Designing a minibinder against a Barstar family protein

This site on a Barstar family protein from Gammaproteobacteria poses a problem of mixed chemistry: aromatic rings, which tend to benefit from being covered, lie among charged groups, which are costly to take out of water without a partner. The binder is a helical miniprotein of 76 residues that faces the site with helices 1 and 3. All structures here are predicted by computer, and all outcomes come from scoring their interfaces rather than from measurement.

Target sequence: MDDPQQTWDDYYSRIKTRKVDEATMLWENMLKAGVSSETVFAMDFTHFCDLPEKLKELGKQLSENYELEFSHVDDKGYQFLSGTTRPYGNELSQVDFIGWVEFMCDVAQSYSCVFSSFTIESPELGLIWSNKDVESEKG

Starting binder sequence: SSEERRRRIRELLREMKELAEEIMRGPVTPEQVKEFERLSREGDEEIEEAVEEGDTEFVAVYEEMKRLLRVIIADA

Backbone model:
């Protein structure tokens, strides 16, 4: 009998690969729009879990560096944790951005939560990008 | 018999794993959600009957597979 943990590990590996691919595609779009390594960004993220106590523990770790907000638990038992770097700005290279996405995947997994979505904004350019913008281009 | 029920539960768990793998590869479809609901109904019944007979071997693994499928579907 296969252990469900193996299937969980496969799931987390697949979504991490997908999120990194999405971040890579976003960075390419951002460069075309005039972003550079000196551009200052604000970032937002969302994690979810079907076990609110686990999401609470993830939130304790993330609260050290991010402003956080918890959703209500929905009628299916899910809860969402949203966070932001605001009001602070971050200069990012592509490597920094990819590393941040990888970190969010890893930290969510370490609490049995799921990294759901992310948004990056350049206030200077007045532009916002989301991983959801490239999600339909999967292949 | 208890051996037949155990075999049905193992088959159910294999089907749940295969469904999870299918959903992971693409966007979830309504047909796959319906299949999850069918497997959950059948599994809940089989597990409940096994527990009533004192057989709790598969409870944890079944509930974890069910949780995994729910999470994967919600993420999709």
């Amino acid at each position: 009998m296969d252990d469900p943990q193996q299937t969980w590990d496969d799931y987390y590996s697949r979504i991490k690969t997908r999120k990194v691919d999405e971040a890579t595609m976003l960075w390419e779009n951002m460069l075309k729009a005039g972003v550079s390594s000196e551009t200052v960004f604000a970032m937002d993220f969302t994690h979810f879990c079907d076990l609110p106590e686990k999401l609470k523990e993830l939130g304790k770790q993330l609260s050290e560096n991010y402003e956080l907000e918890f959703s209500h638990v929905d009628d299916k038992g899910y809860q969402f944790l949203s966070g932001t770097t605001r009001p602070y700005g971050n200069e990012l290279s592509q490597v920094d951005f990819i590393g941040w996405v990888e970190f969010m995947c890893d930290v969510a997994q370490s609490y049995s939560c799921v990294f759901s979505s992310f948004t990056i904004e350049s206030p200077e350019l007045g532009l916002i990008w989301s991983n959801k913008d490239v999600e339909s281009e999967k292949g | 018999s208890s051996e037949e029920r155990r075999r049905r539960i193992r088959e159910l768990l294999r089907e749940m794993k295969e469904l999870a793998e299918e959903i992971m590869r693409g966007p979830v479809t309504p047909e796959q959600v319906k299949e999850f609901e069918r497997l959950s109904r059948e599994g809940d019944e089989e597990i409940e009957e096994a527990v009533e007979e004192g057989d709790t071997e598969f409870v944890a693994v079944y509930e974890e597979m069910k949780r995994l499928l729910r999470v994967i579907i919600a993420d999709a």

Each step mutates the baseline, meaning the best design so far, and is compared with it. Mutations always refer to the binder and are carried forward only when the new design scores above the baseline.

Step 1, I72L, scores far below the baseline. In helix 3, both the old isoleucine and the new leucine rest against target Tyr11. The two are isomers that branch at different carbons, so the fit against the ring may depend on shape, but the contacts alone do not explain so large a drop.

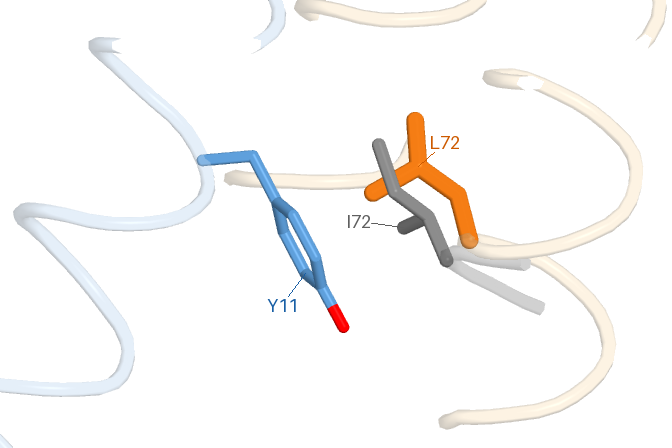
I72L beside target Tyr11, with the old side chain in gray, the new one in orange and target residues in blue. These views use one predicted model apiece and draw its polar contacts as dashes; the text counts only contacts that most of the models share.

Step 2 makes R70M/I72D, which the calculation strongly disfavors. In the baseline, binder Arg70 hydrogen-bonds to the backbone of target Lys76 and, through its own backbone, to target Tyr78. The mutant cannot be placed reliably, so its contacts are unknown. Putting a carboxylate where isoleucine covered target Tyr11 is plausibly costly, though the two mutations are not separated.

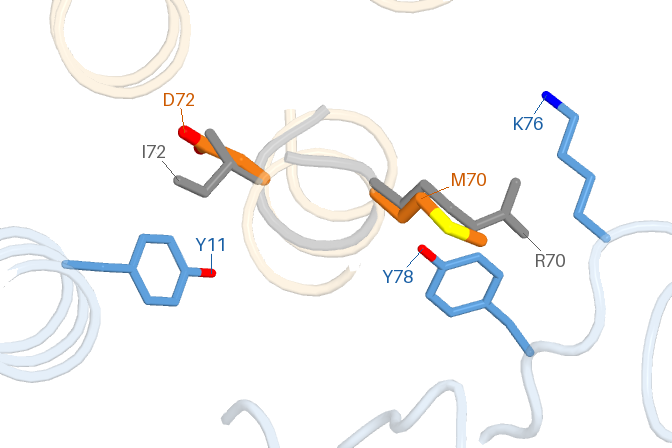
R70M/I72D with target Tyr11, Lys76 and Tyr78.

In step 3, F58W/V71L scores below the baseline. Tryptophan at binder position 58, early in helix 3, touches target Met1 as phenylalanine did. Binder Val71 sits among target Trp8, Tyr11 and Phe48, whereas leucine trades Tyr11 for Asp50, and binder Leu68 picks up Tyr11. Exchanging an aromatic neighbor for a charged one may suit leucine poorly, but either mutation could be responsible.

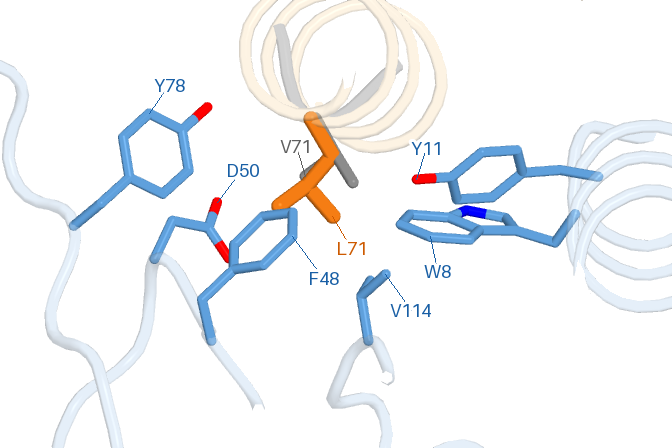
V71L among target Trp8, Tyr11, Phe48 and Asp50.

Step 4, V71I/A74Q, scores about level with the baseline and is not kept. Isoleucine, branched near the backbone like valine, retains all three aromatic partners and adds target Asp50. One helical turn along, glutamine keeps alanine's contact with target Tyr78 and reaches Phe48. Touching more of the target does not by itself improve a design.

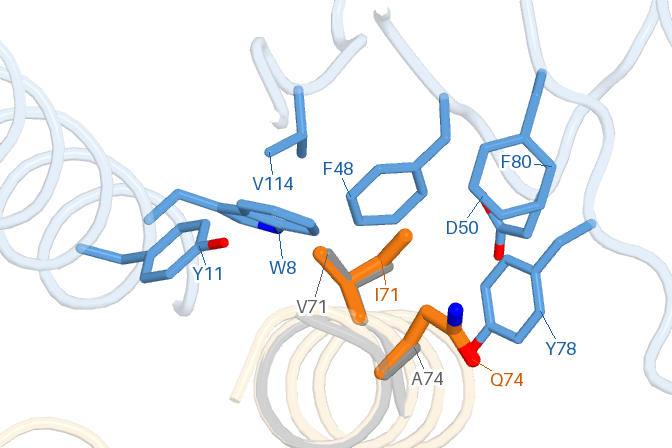
V71I/A74Q with target Trp8, Tyr11, Phe48, Asp50 and Tyr78.

Step 5 brings P27D/R67T/A74W and is strongly disfavored by the calculation. Binder Arg67, in helix 3, lies along target Trp8 and Leu51 and forms a salt bridge with Asp50; the short threonine keeps only Trp8. In a binder loop, Asp27 just grazes target Lys138, which proline had rested against. Binder Trp74 spreads over target Phe48, Tyr78 and Phe80, but any benefit is hidden in the combined result.

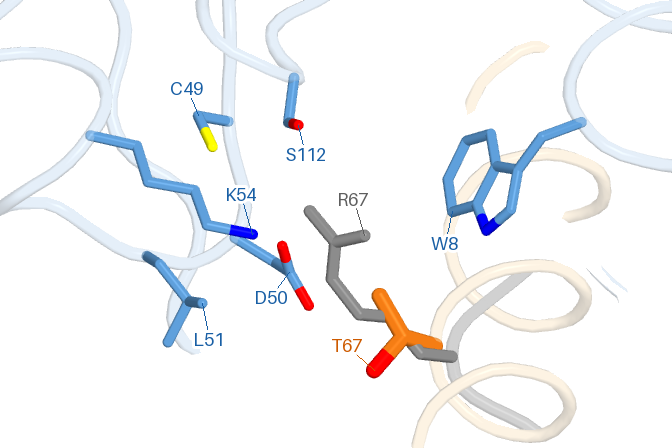
R67T near target Trp8, Asp50 and Leu51.

Step 6 is R67I alone, and it scores far below the baseline. Like threonine, isoleucine holds on to target Trp8 but loses Asp50 and Leu51. This isolates position 67 as important. Arginine probably suits it because its long hydrocarbon stem can cover nonpolar surface while its charged tip pairs with the aspartate.

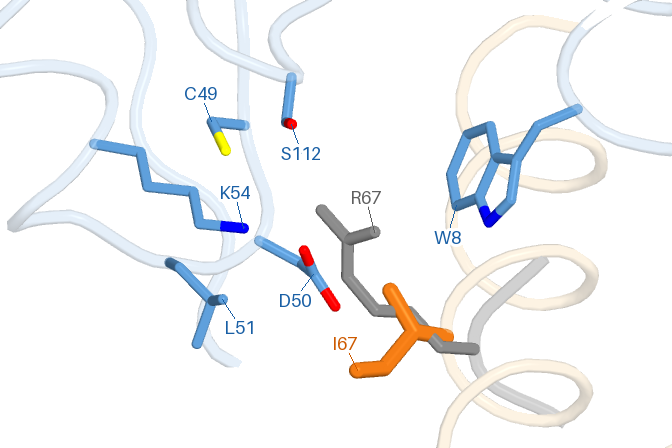
R67I near target Trp8, Asp50 and Leu51.

With R67H, step 7 is disfavored, though less severely. Histidine keeps target Trp8 and Leu51 and replaces the Asp50 salt bridge with a hydrogen bond. Elsewhere, binder Arg70 settles against target Asp50 and Tyr78, and binder Phe58 leaves target Met1. The order of arginine, then histidine, then isoleucine suggests that a polar partner for Asp50 helps and a long, charged one helps more.

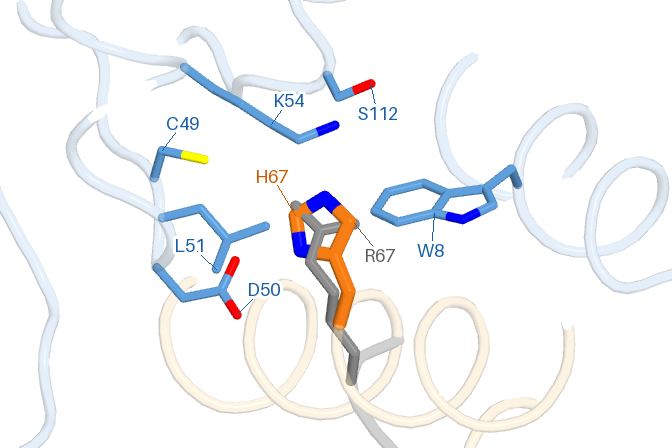
R67H near target Trp8, Asp50 and Leu51.

Step 8, P27L/E64D/R70Q, scores below the baseline. Shortening binder Glu64 to aspartate in helix 3 preserves the hydrogen bond to target Trp8 and the contact with Pro4, but gives up packing against the tryptophan. Binder Gln70 loses the bond to the target Lys76 backbone, and binder Leu27 has no lasting partner. Each mutation removes something, so the cost cannot be assigned to one.

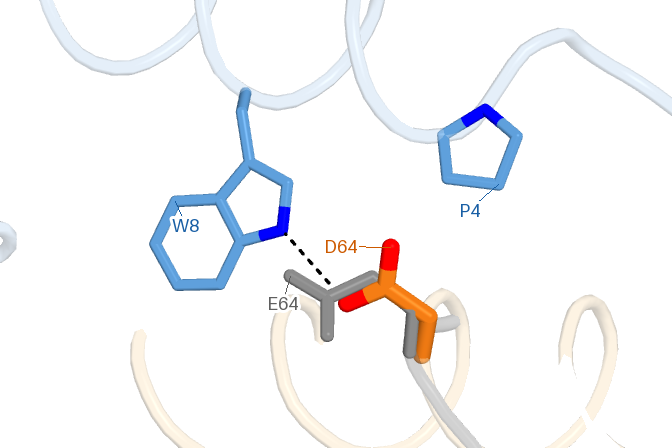
E64D beside target Pro4 and Trp8.

Step 9 introduces M24L/R25H/M65F, and the calculation is essentially indifferent. In helix 1, Leu24 covers target Asp10, Tyr11 and Arg14 as methionine did, while binder His25 hydrogen-bonds to that arginine, which the old side chain only brushed. In helix 3, Phe65 adds target Asp2 to the existing Pro4 contact. These additions bring no net gain, and the starting design remains the baseline.

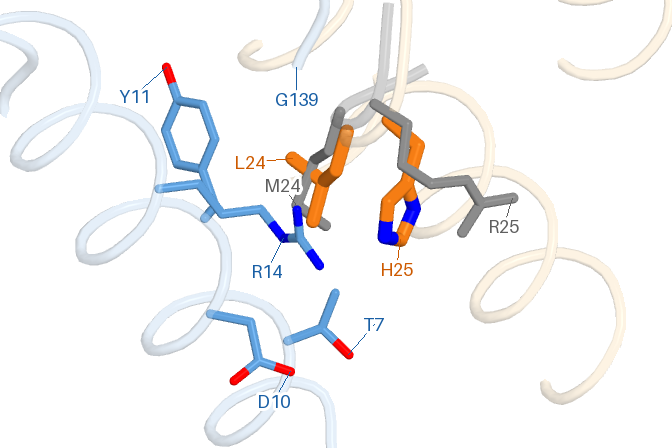
M24L/R25H with target Asp10, Tyr11 and Arg14.

In step 10, V71I/D75I scores far below the baseline. The prediction gives no trustworthy arrangement of the complex. Binder Asp75, late in helix 3, ordinarily hydrogen-bonds to target Tyr11 and lies against Phe48, and an isoleucine side chain cannot make that bond. Since V71I is tolerated in step 4, D75I is the likelier cause, although neither is tested alone.

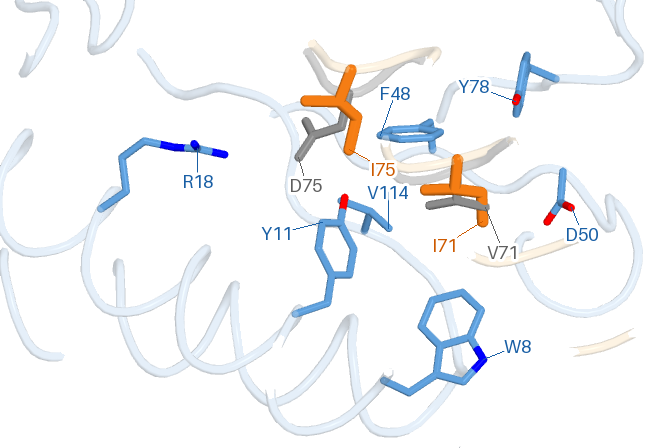
V71I/D75I with target Trp8, Tyr11, Arg18 and Phe48.

Step 11, M65Q, is disfavored by the calculation. Glutamine keeps methionine's contact with target Pro4 and adds hydrogen bonds to Thr7 and the Asp2 backbone. Among other shifts, binder Glu21 gains a salt bridge with target Arg14, while binder Arg67 loses target Leu51. The contacts do not readily explain the decline; perhaps the new bonds fail to repay the cost of taking an amide out of water.

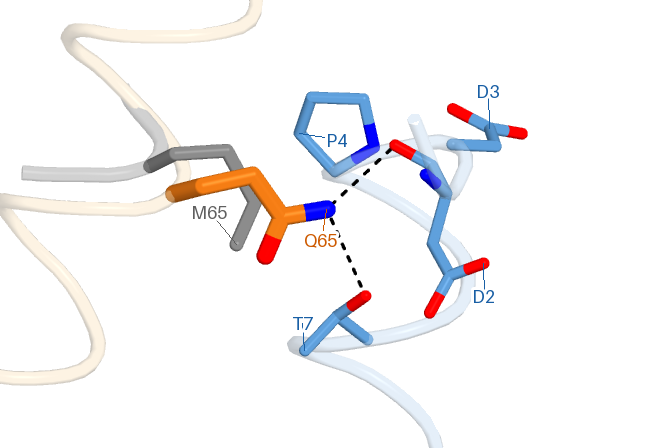
M65Q near target Asp2, Pro4 and Thr7.

Step 12, A74Y, scores above the baseline and is carried forward. Alanine reached only target Tyr78, whereas tyrosine lies against target Phe48, Lys76, Tyr78 and Phe80 and hydrogen-bonds to target Asp74. Binder Val71 gives up its contact with target Phe48. The ring appears to fill space in an aromatic patch, with the hydroxyl suited to the acidic residue at its edge.

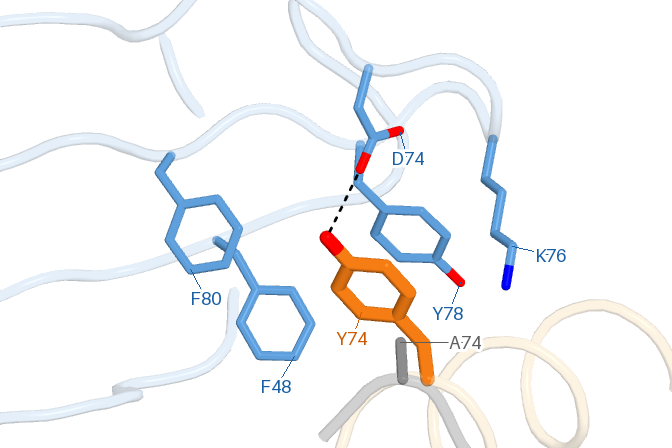
A74Y among target Phe48, Asp74, Lys76, Tyr78 and Phe80.

Step 13 makes E64Q/L68F/D75M, and the calculation disfavors it heavily. No dependable binding geometry emerges. In the baseline, binder Leu68 sits against target Thr7 and Trp8, and binder Asp75 now pairs with target Arg18 as well as bonding to Tyr11. Crowding at position 68 is possible, and this is also the second design to lose both Asp75 and a reliable placement.

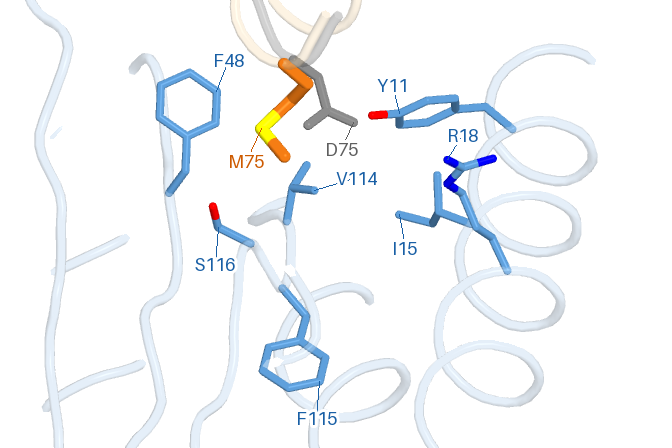
D75M with target Tyr11, Arg18 and Phe48.

In step 14, L13I/E21Y is favored by the calculation and becomes the baseline. Both positions lie in helix 1. Glu21 had no consistent partner, but tyrosine lies against target Thr7 and Asp10 and hydrogen-bonds to the latter. Binder Ile13 loses leucine's contact with target Met1. Replacing a negative charge near an aspartate with a hydrogen-bond donor is a plausible source of the gain, though only the pair is tested.

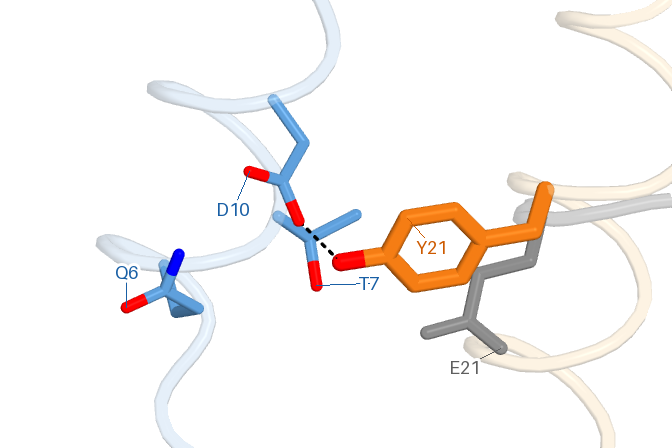
E21Y beside target Gln6, Thr7 and Asp10.

Step 15, A60S, scores about the same as the baseline and is set aside. Neither alanine nor serine at this helix 3 position makes a persistent contact with the target, so the added hydroxyl presumably has little to act on.

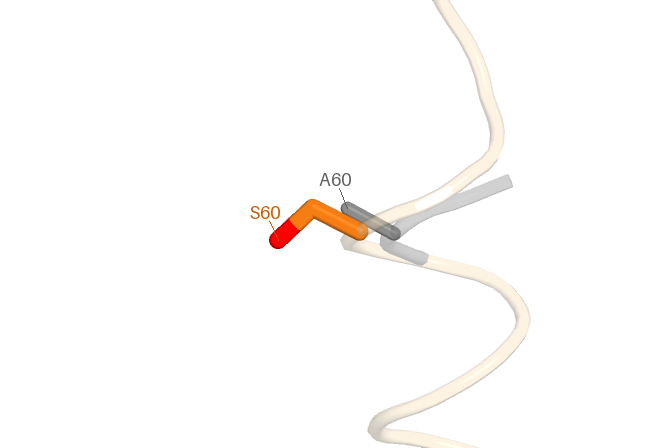
A60S, with no target residue near enough to draw.

With V61T/E64S/M65Y, step 16 scores above the baseline, and all three mutations are kept. Binder Thr61 and Ser64 still touch target Pro4, and serine preserves the hydrogen bond to Trp8 without glutamate's packing there. Binder Tyr65 extends from target Pro4 to Asp2 and Thr7, hydrogen-bonding to both. Binder Tyr21 also gains a bond to target Thr7, and binder Leu68 gains packing against target Tyr11 as Asp75 loses it. Tyrosine may combine the ring of step 9 with the polar contacts of step 11, but its share is not isolated.

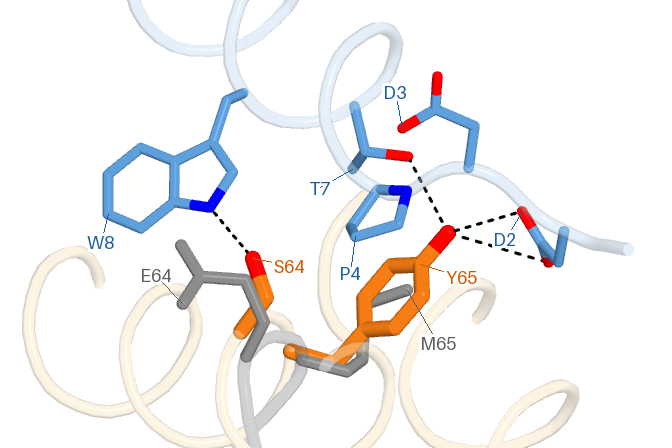
E64S/M65Y with target Asp2, Pro4, Thr7 and Trp8.

Step 17, Y65K/R70A/I72A, is strongly disfavored. Binder Lys65 forms a salt bridge with target Asp2 and still bonds to Thr7, but leaves Pro4. Binder Ala70 loses the salt bridge that arginine now makes with target Asp50, along with the Lys76 backbone bond, and binder Ala72 hardly reaches target Tyr11. Binder Asp75 also parts from target Arg18. The new charge pair seemingly cannot offset such widespread losses.

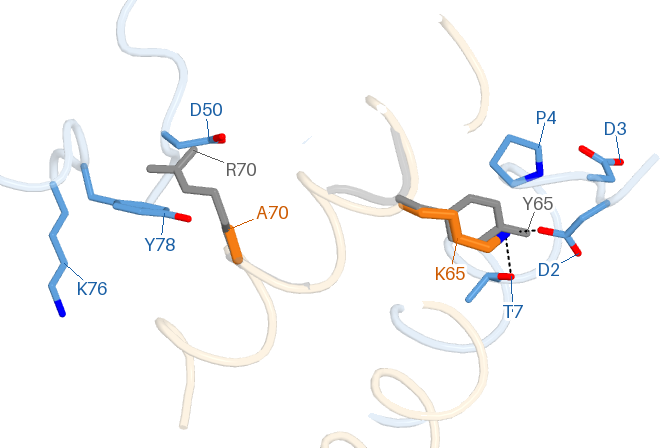
Y65K/R70A with target Asp2, Pro4, Thr7, Asp50, Lys76 and Tyr78.

In step 18, R25I/S64N/R70Q scores on a par with the baseline and is not adopted. Binder Asn64 reproduces serine's contacts with target Pro4 and Trp8, and the backbone of binder Ile25 bonds to target Arg14. Binder Gln70 gives up target Asp50 and Lys76 while its backbone bonds to Tyr78. Arg70 may therefore be replaceable, unless the other mutations compensate for its loss.

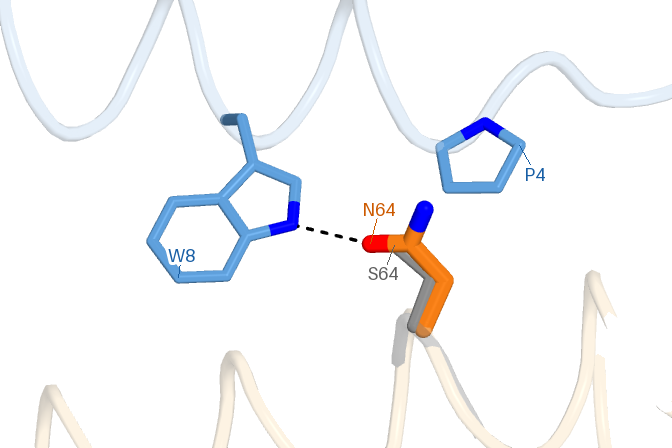
S64N beside target Pro4 and Trp8.

Step 19 brings M24T/R67F/Y74W, which scores far below the baseline. Binder Thr24 keeps target Arg14 but loses Thr7 and Tyr11. Binder Phe67 touches a broad patch, including target Trp8, Phe48 and Tyr78, yet cannot form the Asp50 salt bridge. Binder Trp74 loses the hydrogen bond to target Asp74 and the contacts with Lys76 and Tyr78. Aromatic bulk seems a poor substitute for matched polar partners, though the three effects are entangled.

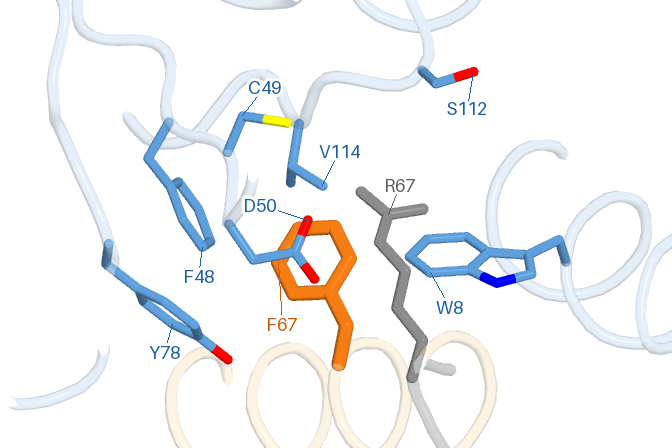
R67F among target Trp8, Phe48, Cys49, Asp50 and Tyr78.

The best design overall is the one from step 16, which carries L13I/E21Y/V61T/E64S/M65Y/A74Y. It scores far above the starting design, and its interface is predicted with confidence.

Final binder sequence: SSEERRRRIRELIREMKELAYEIMRGPVTPEQVKEFERLSREGDEEIEEAVEEGDTEFVATYESYKRLLRVIIYDA

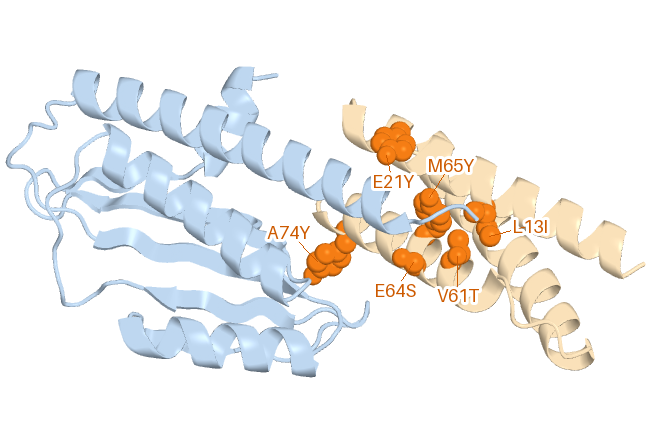
The whole final complex, with the target in pale blue, the binder in pale orange and side chains that differ from the start as orange spheres.

The predictions favor a binder whose helix 3 lays aliphatic side chains across target Trp8 and Tyr11: Leu68, Val71 and Ile72, supported by Met24 from helix 1. Around them, they favor charges with specific partners, chiefly binder Arg67 for target Asp50 and, on less direct evidence, binder Asp75 for target Tyr11 and Arg18. Binder position 64 accommodates several polar side chains that hydrogen-bond to target Trp8.

Tyrosine is favored where it can both cover surface and reach an aspartate. The clearest case is binder position 74, against target Phe48, Tyr78, Phe80 and Asp74. Binder Tyr21 near target Asp10 and binder Tyr65 near target Asp2 follow the same pattern, although each arrives with other mutations.

The calculations argue against replacing binder Arg67, reshaping or shrinking Ile72, and making position 75 nonpolar. Extra contacts alone are an unreliable guide to predicted binding, which seems to improve when a side chain suits both the shape of its patch and the polar groups around it.